Interviewer: The target is a PIN domain-containing protein from Actinomycetota: MSRLDPPKVLVDASALRALVDPDHPGYDDIVAVYRDLVEQYRREQVLLVAVDDHLKPLDLGGSPADWQWLRWWLVRPRAGVLAPIDPLRVGFQHRRAAERLSGAGVPLDVALTLVMCRREHVARVLTLDDRLDGYDLDLVPLTAPATPAE

The starting minibinder is: RGHKPARAFLDFLPMILELARTPEQALEVYDFAIRYLRQVIREARREGSPAAEELEESLKAVEGARERYRRFVEEVRRNA

Co-folded model of the target and the binder:
Amino acid sequence: MSRLDPPKVLVDASALRALVDPDHPGYDDIVAVYRDLVEQYRREQVLLVAVDDHLKPLDLGGSPADWQWLRWWLVRPRAGVLAPIDPLRVGFQHRRAAERLSGAGVPLDVALTLVMCRREHVARVLTLDDRLDGYDLDLVPLTAPATPAE
Amino acid sequence: RGHKPARAFLDFLPMILELARTPEQALEVYDFAIRYLRQVIREARREGSPAAEELEESLKAVEGARERYRRFVEEVRRNA
């Protein structure tokens, strides 16, 4: 692994919904982890990604203005490098794979997350969605790291 | 409601500003924040939301912070 390829952490739909709502019961937990991840991003220790479909404003119930700050800071390359979360476009073959998982009973947004984590080699997900448990992903803040014997 | 993401944005604004690598990037962050807040305030007033007054105070604070930052950058460059 080269030093130009730090590990990716995916920010899922549940985390995105919490990040924009200070009254969300998971807000403090999500913000604490996100703040730490952004510091690691500043130090070039991680990359942050999100599935573009999970950034749609209609799913969050907010006004279009509310999503402009999130969208502009995620997808505005000309404004510079201030948007730590890189949006991932879902290609045709990966959308079909997610739809097949959805047809097998996996909720579609979980299926999209799983397919894109596999494509991008993501091992860690910033999430409040326990439906991701059991898919060999490190879920933060939901899953406390195992405390190994020293 | 349309003001909740604005409150979250204001919590993140210092962190976003720390990501700026040049004074010009920091001023772009302030300019975006001001445009965003003005738009949210307009929407809150159309809805009759009581959040509009609180958001206007936040906008004034951000505008003041931008002007103080601009003056600081100008002073540093004059004395360099």

Designer: Every structure and every effect on binding here comes from computation, not experiment.

Interviewer: Is p.Phe9Tyr with p.Glu18Trp, both in the binder's first helix, a predicted upgrade or downgrade?

Designer: A large downgrade. In the baseline, Phe9 rests against target Trp69, and Glu18 only grazes target Arg42. The variant has no reliable bound structure, so neither the added hydroxyl nor the bulky indole can be singled out.

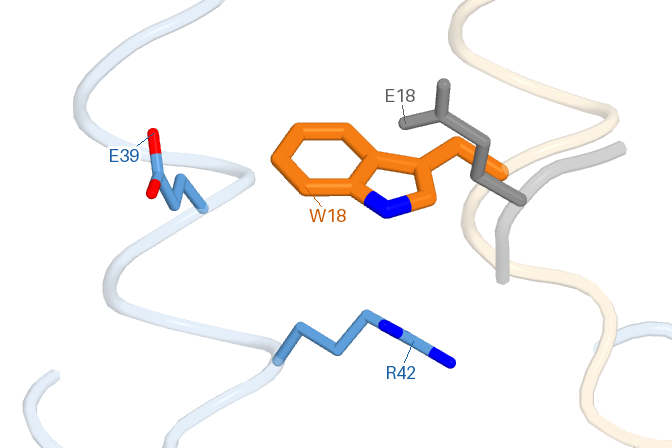
Binder p.Glu18Trp near target Glu39 and Arg42, with the old side chain gray, the new one orange and target residues blue. The close-ups each come from a single predicted structure, whose polar contacts are dashed; only those that persist from model to model count as bonds in the text.

Interviewer: Do p.Pro5Tyr in the first helix and p.Phe32Gln in the second make a better or worse predicted binder?

Designer: Neither; it stays comparable. Tyr5 trades proline's contact with target Asp66 for Val20, Gly61, Leu70 and a hydrogen bond to the Leu60 backbone. Gln32 keeps target Trp72 but gives up Gln68 and Trp69. Gains and losses may cancel, and the baseline stands.

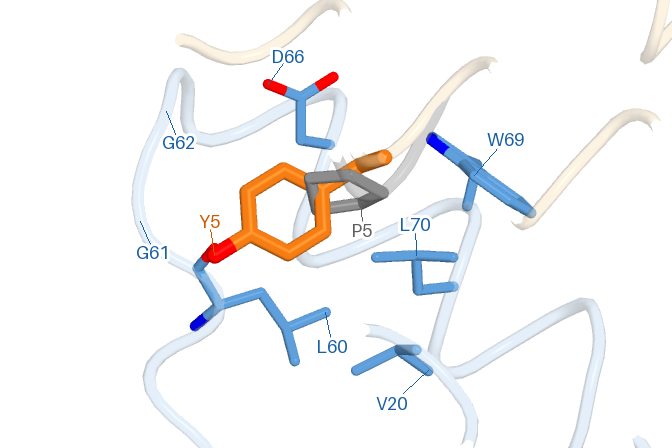
Binder p.Pro5Tyr among target Val20, Leu60, Gly61, Asp66 and Leu70.

Interviewer: Is p.Pro5Arg with p.Glu43Phe likely to make the binder stickier?

Designer: No, likely less sticky. Arg5 keeps target Asp66 and hydrogen-bonds to the Leu60 backbone. But Phe43, in the second helix, cannot replace glutamate's hydrogen bond to target Ser63, and binder Lys4 loses its salt bridge to target Asp21. Either change could be responsible.

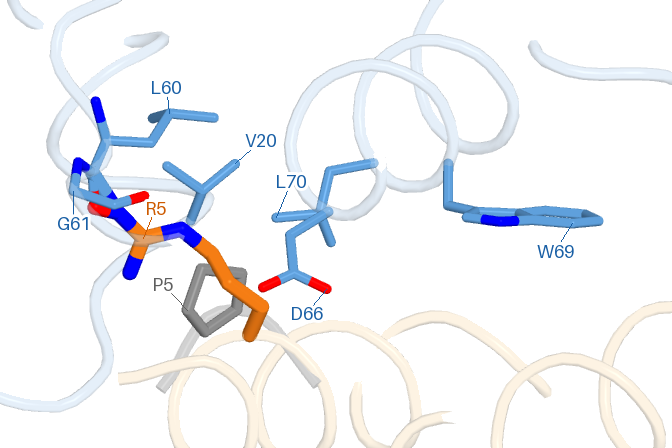
Binder p.Pro5Arg beside target Leu60 and Asp66.

Interviewer: Is p.Phe9Tyr with p.Glu43Lys a predicted upgrade?

Designer: No, a downgrade. The ring at binder position 9 moves from target Trp69 to Trp73, and Lys43 finds no lasting partner in place of target Ser63. Binder Tyr36 also loses its hydrogen bond to target Asp66. Both Glu43 replacements fare poorly, though neither comes alone.

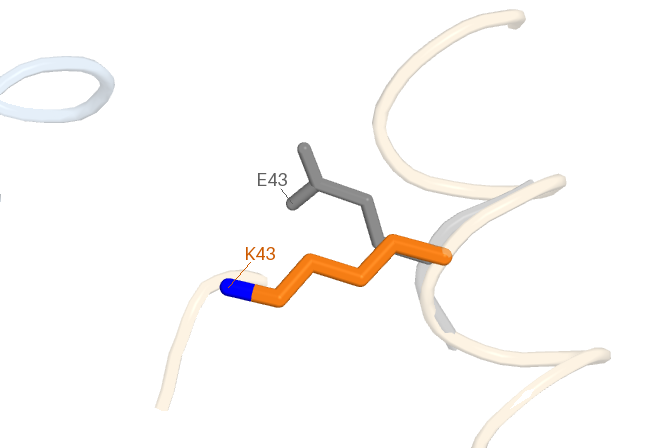
Binder p.Glu43Lys, with the old binder overlaid on the new pose and no target residue near enough to draw.

Interviewer: Does p.Met15Asp, in the first helix, retain less predicted affinity than the baseline?

Designer: No, about the same. Methionine lies against target Tyr34, Arg35 and Val38, whereas aspartate keeps only Arg35 and forms a salt bridge with it. Charge pairing seems to offset the lost nonpolar contact. Met15 stays.

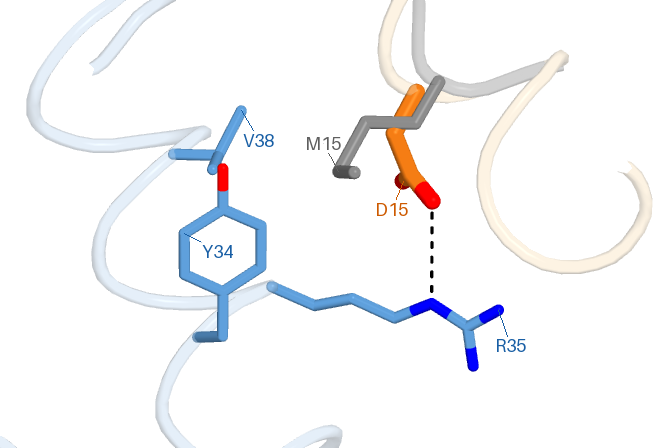
Binder p.Met15Asp beside target Tyr34, Arg35 and Val38.

Interviewer: For modelled binding, are p.Lys4Arg and p.Phe12Asn, in that same helix, an upgrade or a downgrade?

Designer: An upgrade, and both enter the baseline. Arg4 keeps lysine's salt bridge to target Asp21, though not the one to Asp23. Phe12 sits against target Leu19, Val31, Tyr34 and Trp69, while Asn12 instead hydrogen-bonds to Tyr27 and Arg35. Binder Asp11 gains a salt bridge to that arginine. This polar network may help, but the changes share the credit.

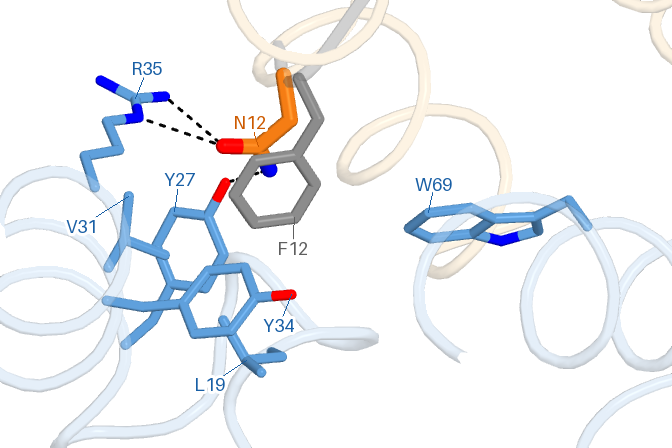
Binder p.Phe12Asn among target Leu19, Tyr27, Val31, Tyr34, Arg35 and Trp69.

Interviewer: Does p.Phe9Gly give a better or worse binder in the model?

Designer: A far worse one. Ring packing against target Trp69 gives way to a backbone hydrogen bond, the binder shifts, and its Arg4 loses target Asp21. Glycine removes a broad nonpolar surface and may also loosen the helix.

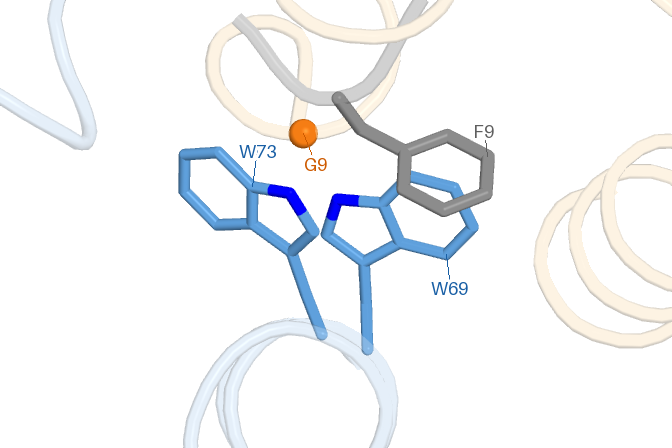
Binder p.Phe9Gly beside target Trp69 and Trp73.

Interviewer: Should p.Asp11Ser with p.Leu19Arg, both in the first helix, make it stickier?

Designer: No, likely much less sticky. Baseline Asp11 bonds with target Tyr27 and Arg35, while the binder's Leu19 nestles against target Val38, Arg42 and Pro84. The variant has no dependable placement. Losing the acid could hurt, as could putting a positive charge beside target Arg42.

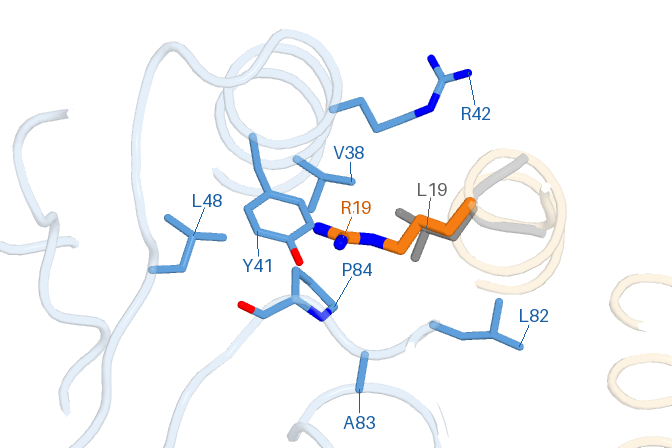
Binder p.Leu19Arg, overlaid on the earlier pose, near target Val38, Tyr41, Arg42 and Pro84.

Interviewer: Is p.Asn12Arg expected to be an upgrade?

Designer: No, a downgrade. Arg12 keeps the hydrogen bond to target Tyr27 and reaches the target's Leu19 and Tyr34. However, both it and binder Asp11 lose their bonds to target Arg35. A long, positive side chain may crowd or repel that arginine.

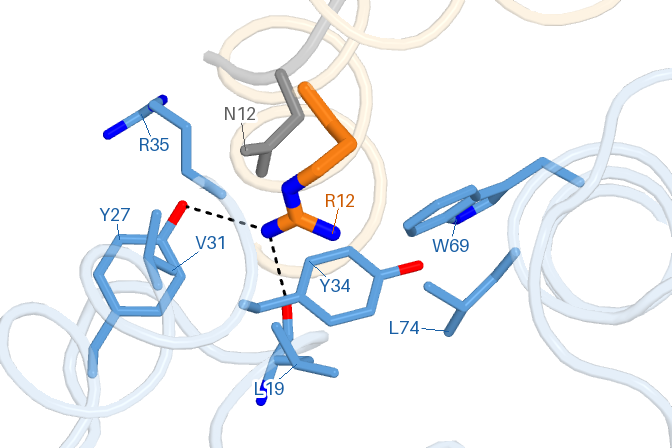
Binder p.Asn12Arg among target Leu19, Tyr27, Tyr34 and Arg35.

Interviewer: With p.Arg1Tyr at the binder's loop end and p.Asn12Leu, is less affinity predicted?

Designer: No, about the same, so the baseline holds. Neither residue at position 1 engages the target steadily. Leu12 exchanges the hydrogen bonds to target Tyr27 and Arg35 for packing on Trp69, suggesting that those bonds are replaceable.

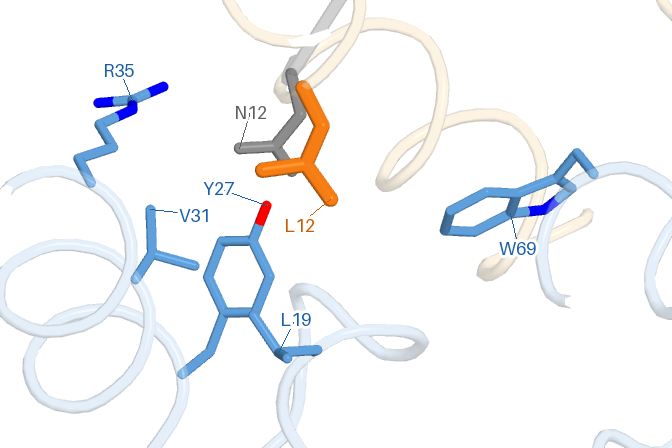
Binder p.Asn12Leu near target Tyr27, Arg35 and Trp69.

Interviewer: Is p.Tyr36Arg, in the second helix, a computed upgrade or downgrade?

Designer: An upgrade, and it joins the baseline. Both side chains lie against target Ala65 and Trp69, but arginine hydrogen-bonds to the Ala65 backbone, where tyrosine bonds to Asp66. Binder Ala6 and Ala8 also gain contact with target Trp69 and Pro22, respectively. A flexible cation may suit the tryptophan ring and let the first helix settle closer.

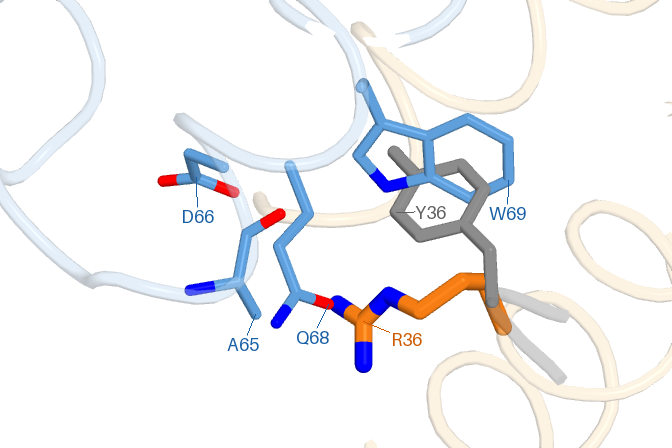
Binder p.Tyr36Arg beside target Ala65, Asp66 and Trp69.

Interviewer: Does p.Asp11Gly make a better or worse predicted binder?

Designer: A much worse binder. The hydrogen bond to target Tyr27 and the salt bridge to Arg35 vanish, leaving glycine just brushing Pro22 and Tyr27. Binder Glu28 and Val29 also lose target Trp72. This change comes alone, so Asp11 looks like an anchor, although glycine's flexibility may add to the damage.

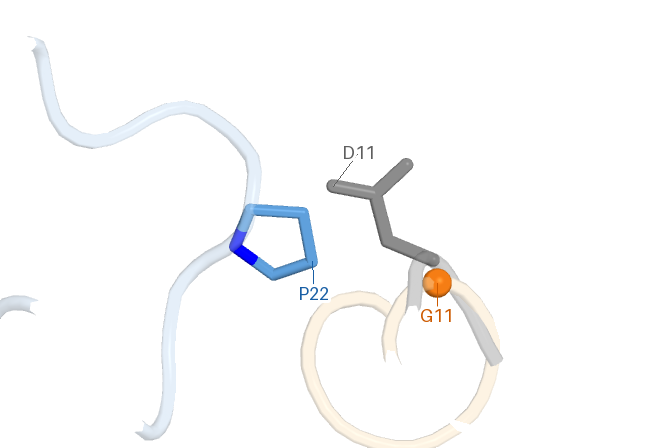
Binder p.Asp11Gly near target Pro22, with the old binder overlaid on the new pose.

Interviewer: Are p.Leu19Ser and p.Phe32Leu likely to add stickiness?

Designer: No, it is likely far less sticky. In the baseline, binder Leu19 meets target Val38, Tyr41, Arg42 and Pro84, and Phe32 covers target Gln68, Trp69 and Trp72. No credible complex emerges for the variant. Since an earlier step tolerates losing Phe32, I suspect the small, polar serine, but it isn't isolated.

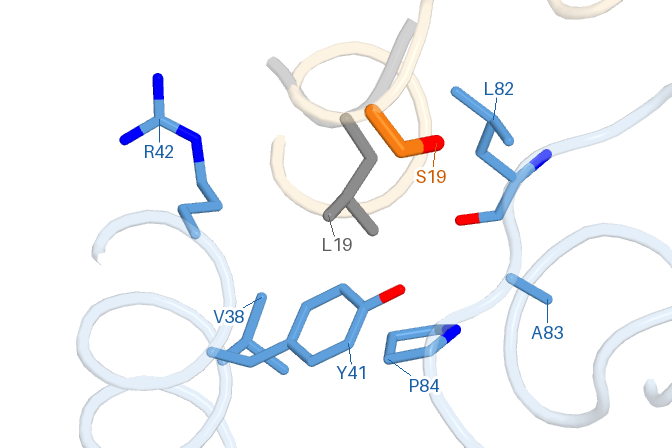
Binder p.Leu19Ser, overlaid on the earlier pose, near target Val38, Tyr41, Arg42 and Pro84.

Interviewer: Is p.Ala6His with p.Ile16Phe, both in the first helix, a predicted upgrade?

Designer: No, a large downgrade. Baseline Ala6 touches target Trp69, and Ile16 touches target Trp73. Bulkier rings may not fit beside those tryptophans, but the variant's placement is too uncertain to show a clash.

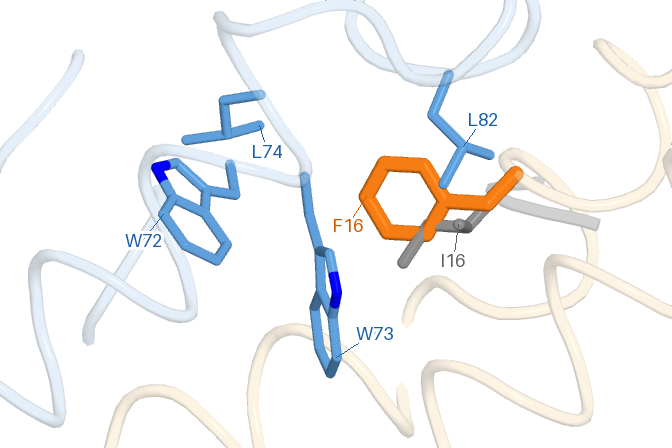
Binder p.Ile16Phe near target Trp72, Trp73 and Leu82.

Interviewer: Does p.Arg1Ser with p.Phe32Glu retain less computed affinity?

Designer: No, it holds more, and both changes carry forward. Position 1 stays marginal, skimming target Ser63 and Asp66 instead of Gly61. Glu32 keeps only target Trp72, which binder Ala33 and Arg36 now reach too. Removing the ring may make room for them, though the contacts don't establish which change helps.

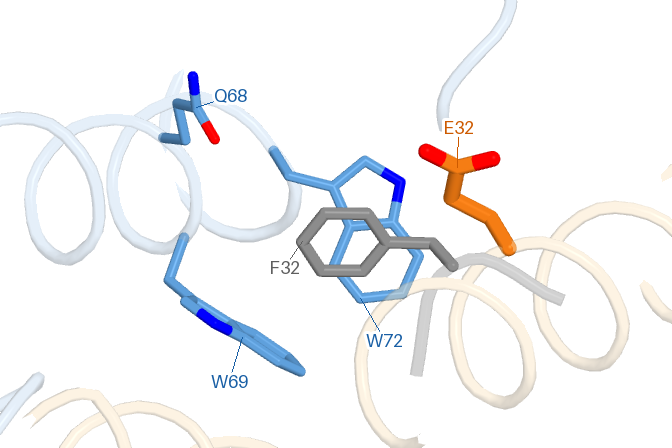
Binder p.Phe32Glu beside target Gln68, Trp69 and Trp72.

Interviewer: Are p.Met15Phe and, in the second helix, p.Val29Ile a predicted upgrade or downgrade?

Designer: A downgrade. Ile29 touches target Leu82 just as valine does. Phe15 keeps target Arg35 and Val38 but swaps Tyr34 for Glu39, and the salt bridges from binder Asp11 and Arg4 to target Arg35 and Asp23 disappear. The rigid ring may disturb the arrangement around Arg35.

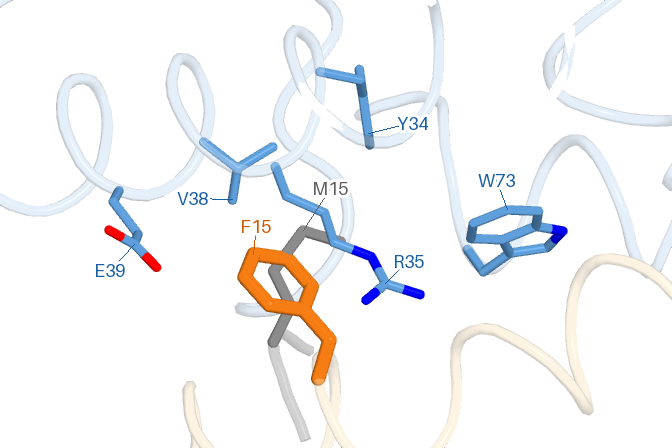
Binder p.Met15Phe among target Tyr34, Arg35, Val38 and Glu39.

Interviewer: Do p.Ala8Ile and p.Phe9Ser give a better or worse binder in the prediction?

Designer: A far worse binder. Baseline Ala8 sits against target Val20, and Phe9 now spans target Trp69, Trp72 and Trp73. The variant has no trustworthy bound structure. Losing the ring probably hurts, as with glycine, and isoleucine may also crowd the first helix.

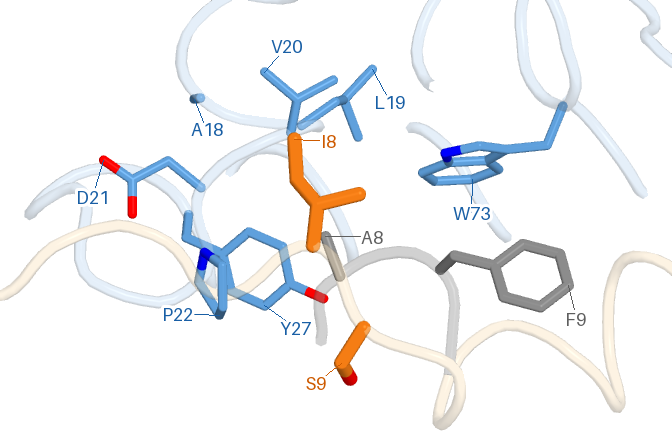
Binder p.Ala8Ile and p.Phe9Ser, overlaid on the earlier pose, near target Val20, Pro22 and Trp73.

Interviewer: Which design is best overall?

Designer: The one carrying p.Arg1Ser, p.Lys4Arg, p.Phe12Asn, p.Phe32Glu and p.Tyr36Arg. It has a confidently modelled interface and is predicted to bind far better than the start.

Its sequence is: SGHRPARAFLDNLPMILELARTPEQALEVYDEAIRRLRQVIREARREGSPAAEELEESLKAVEGARERYRRFVEEVRRNA

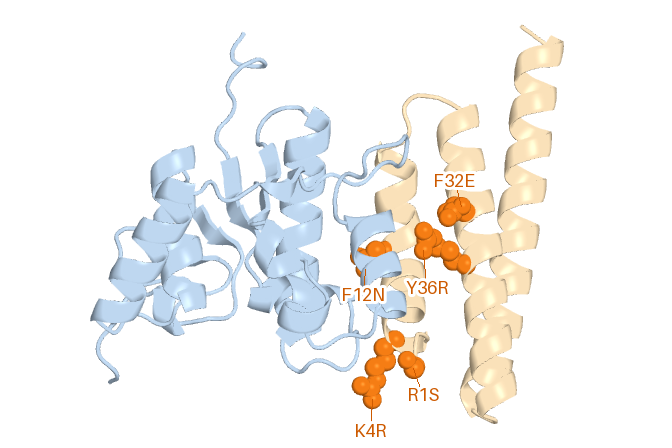
The final complex, with the target pale blue, the binder pale orange and side chains differing from the start as orange spheres.

Interviewer: What does this target want from a binder?

Designer: The predictions favor phenylalanine at binder position 9 against the target's tryptophans, an acid at 11 for target Tyr27 and Arg35, and arginine at 36 along target Trp69 and Trp72. Each has support from a lone change. Paired changes suggest keeping leucine at 19 for the patch around target Val38, and compact side chains at 6, 8 and 16. The favored design also has positive residues at 4 and 7 facing target Asp23.

Position 12 accepts asparagine or leucine, 15 accepts methionine or aspartate, and 32 needs no aromatic ring. The predictions disfavor glycine at 9 or 11, arginine at 12 and, less certainly, replacing Glu43 or putting a ring at 15.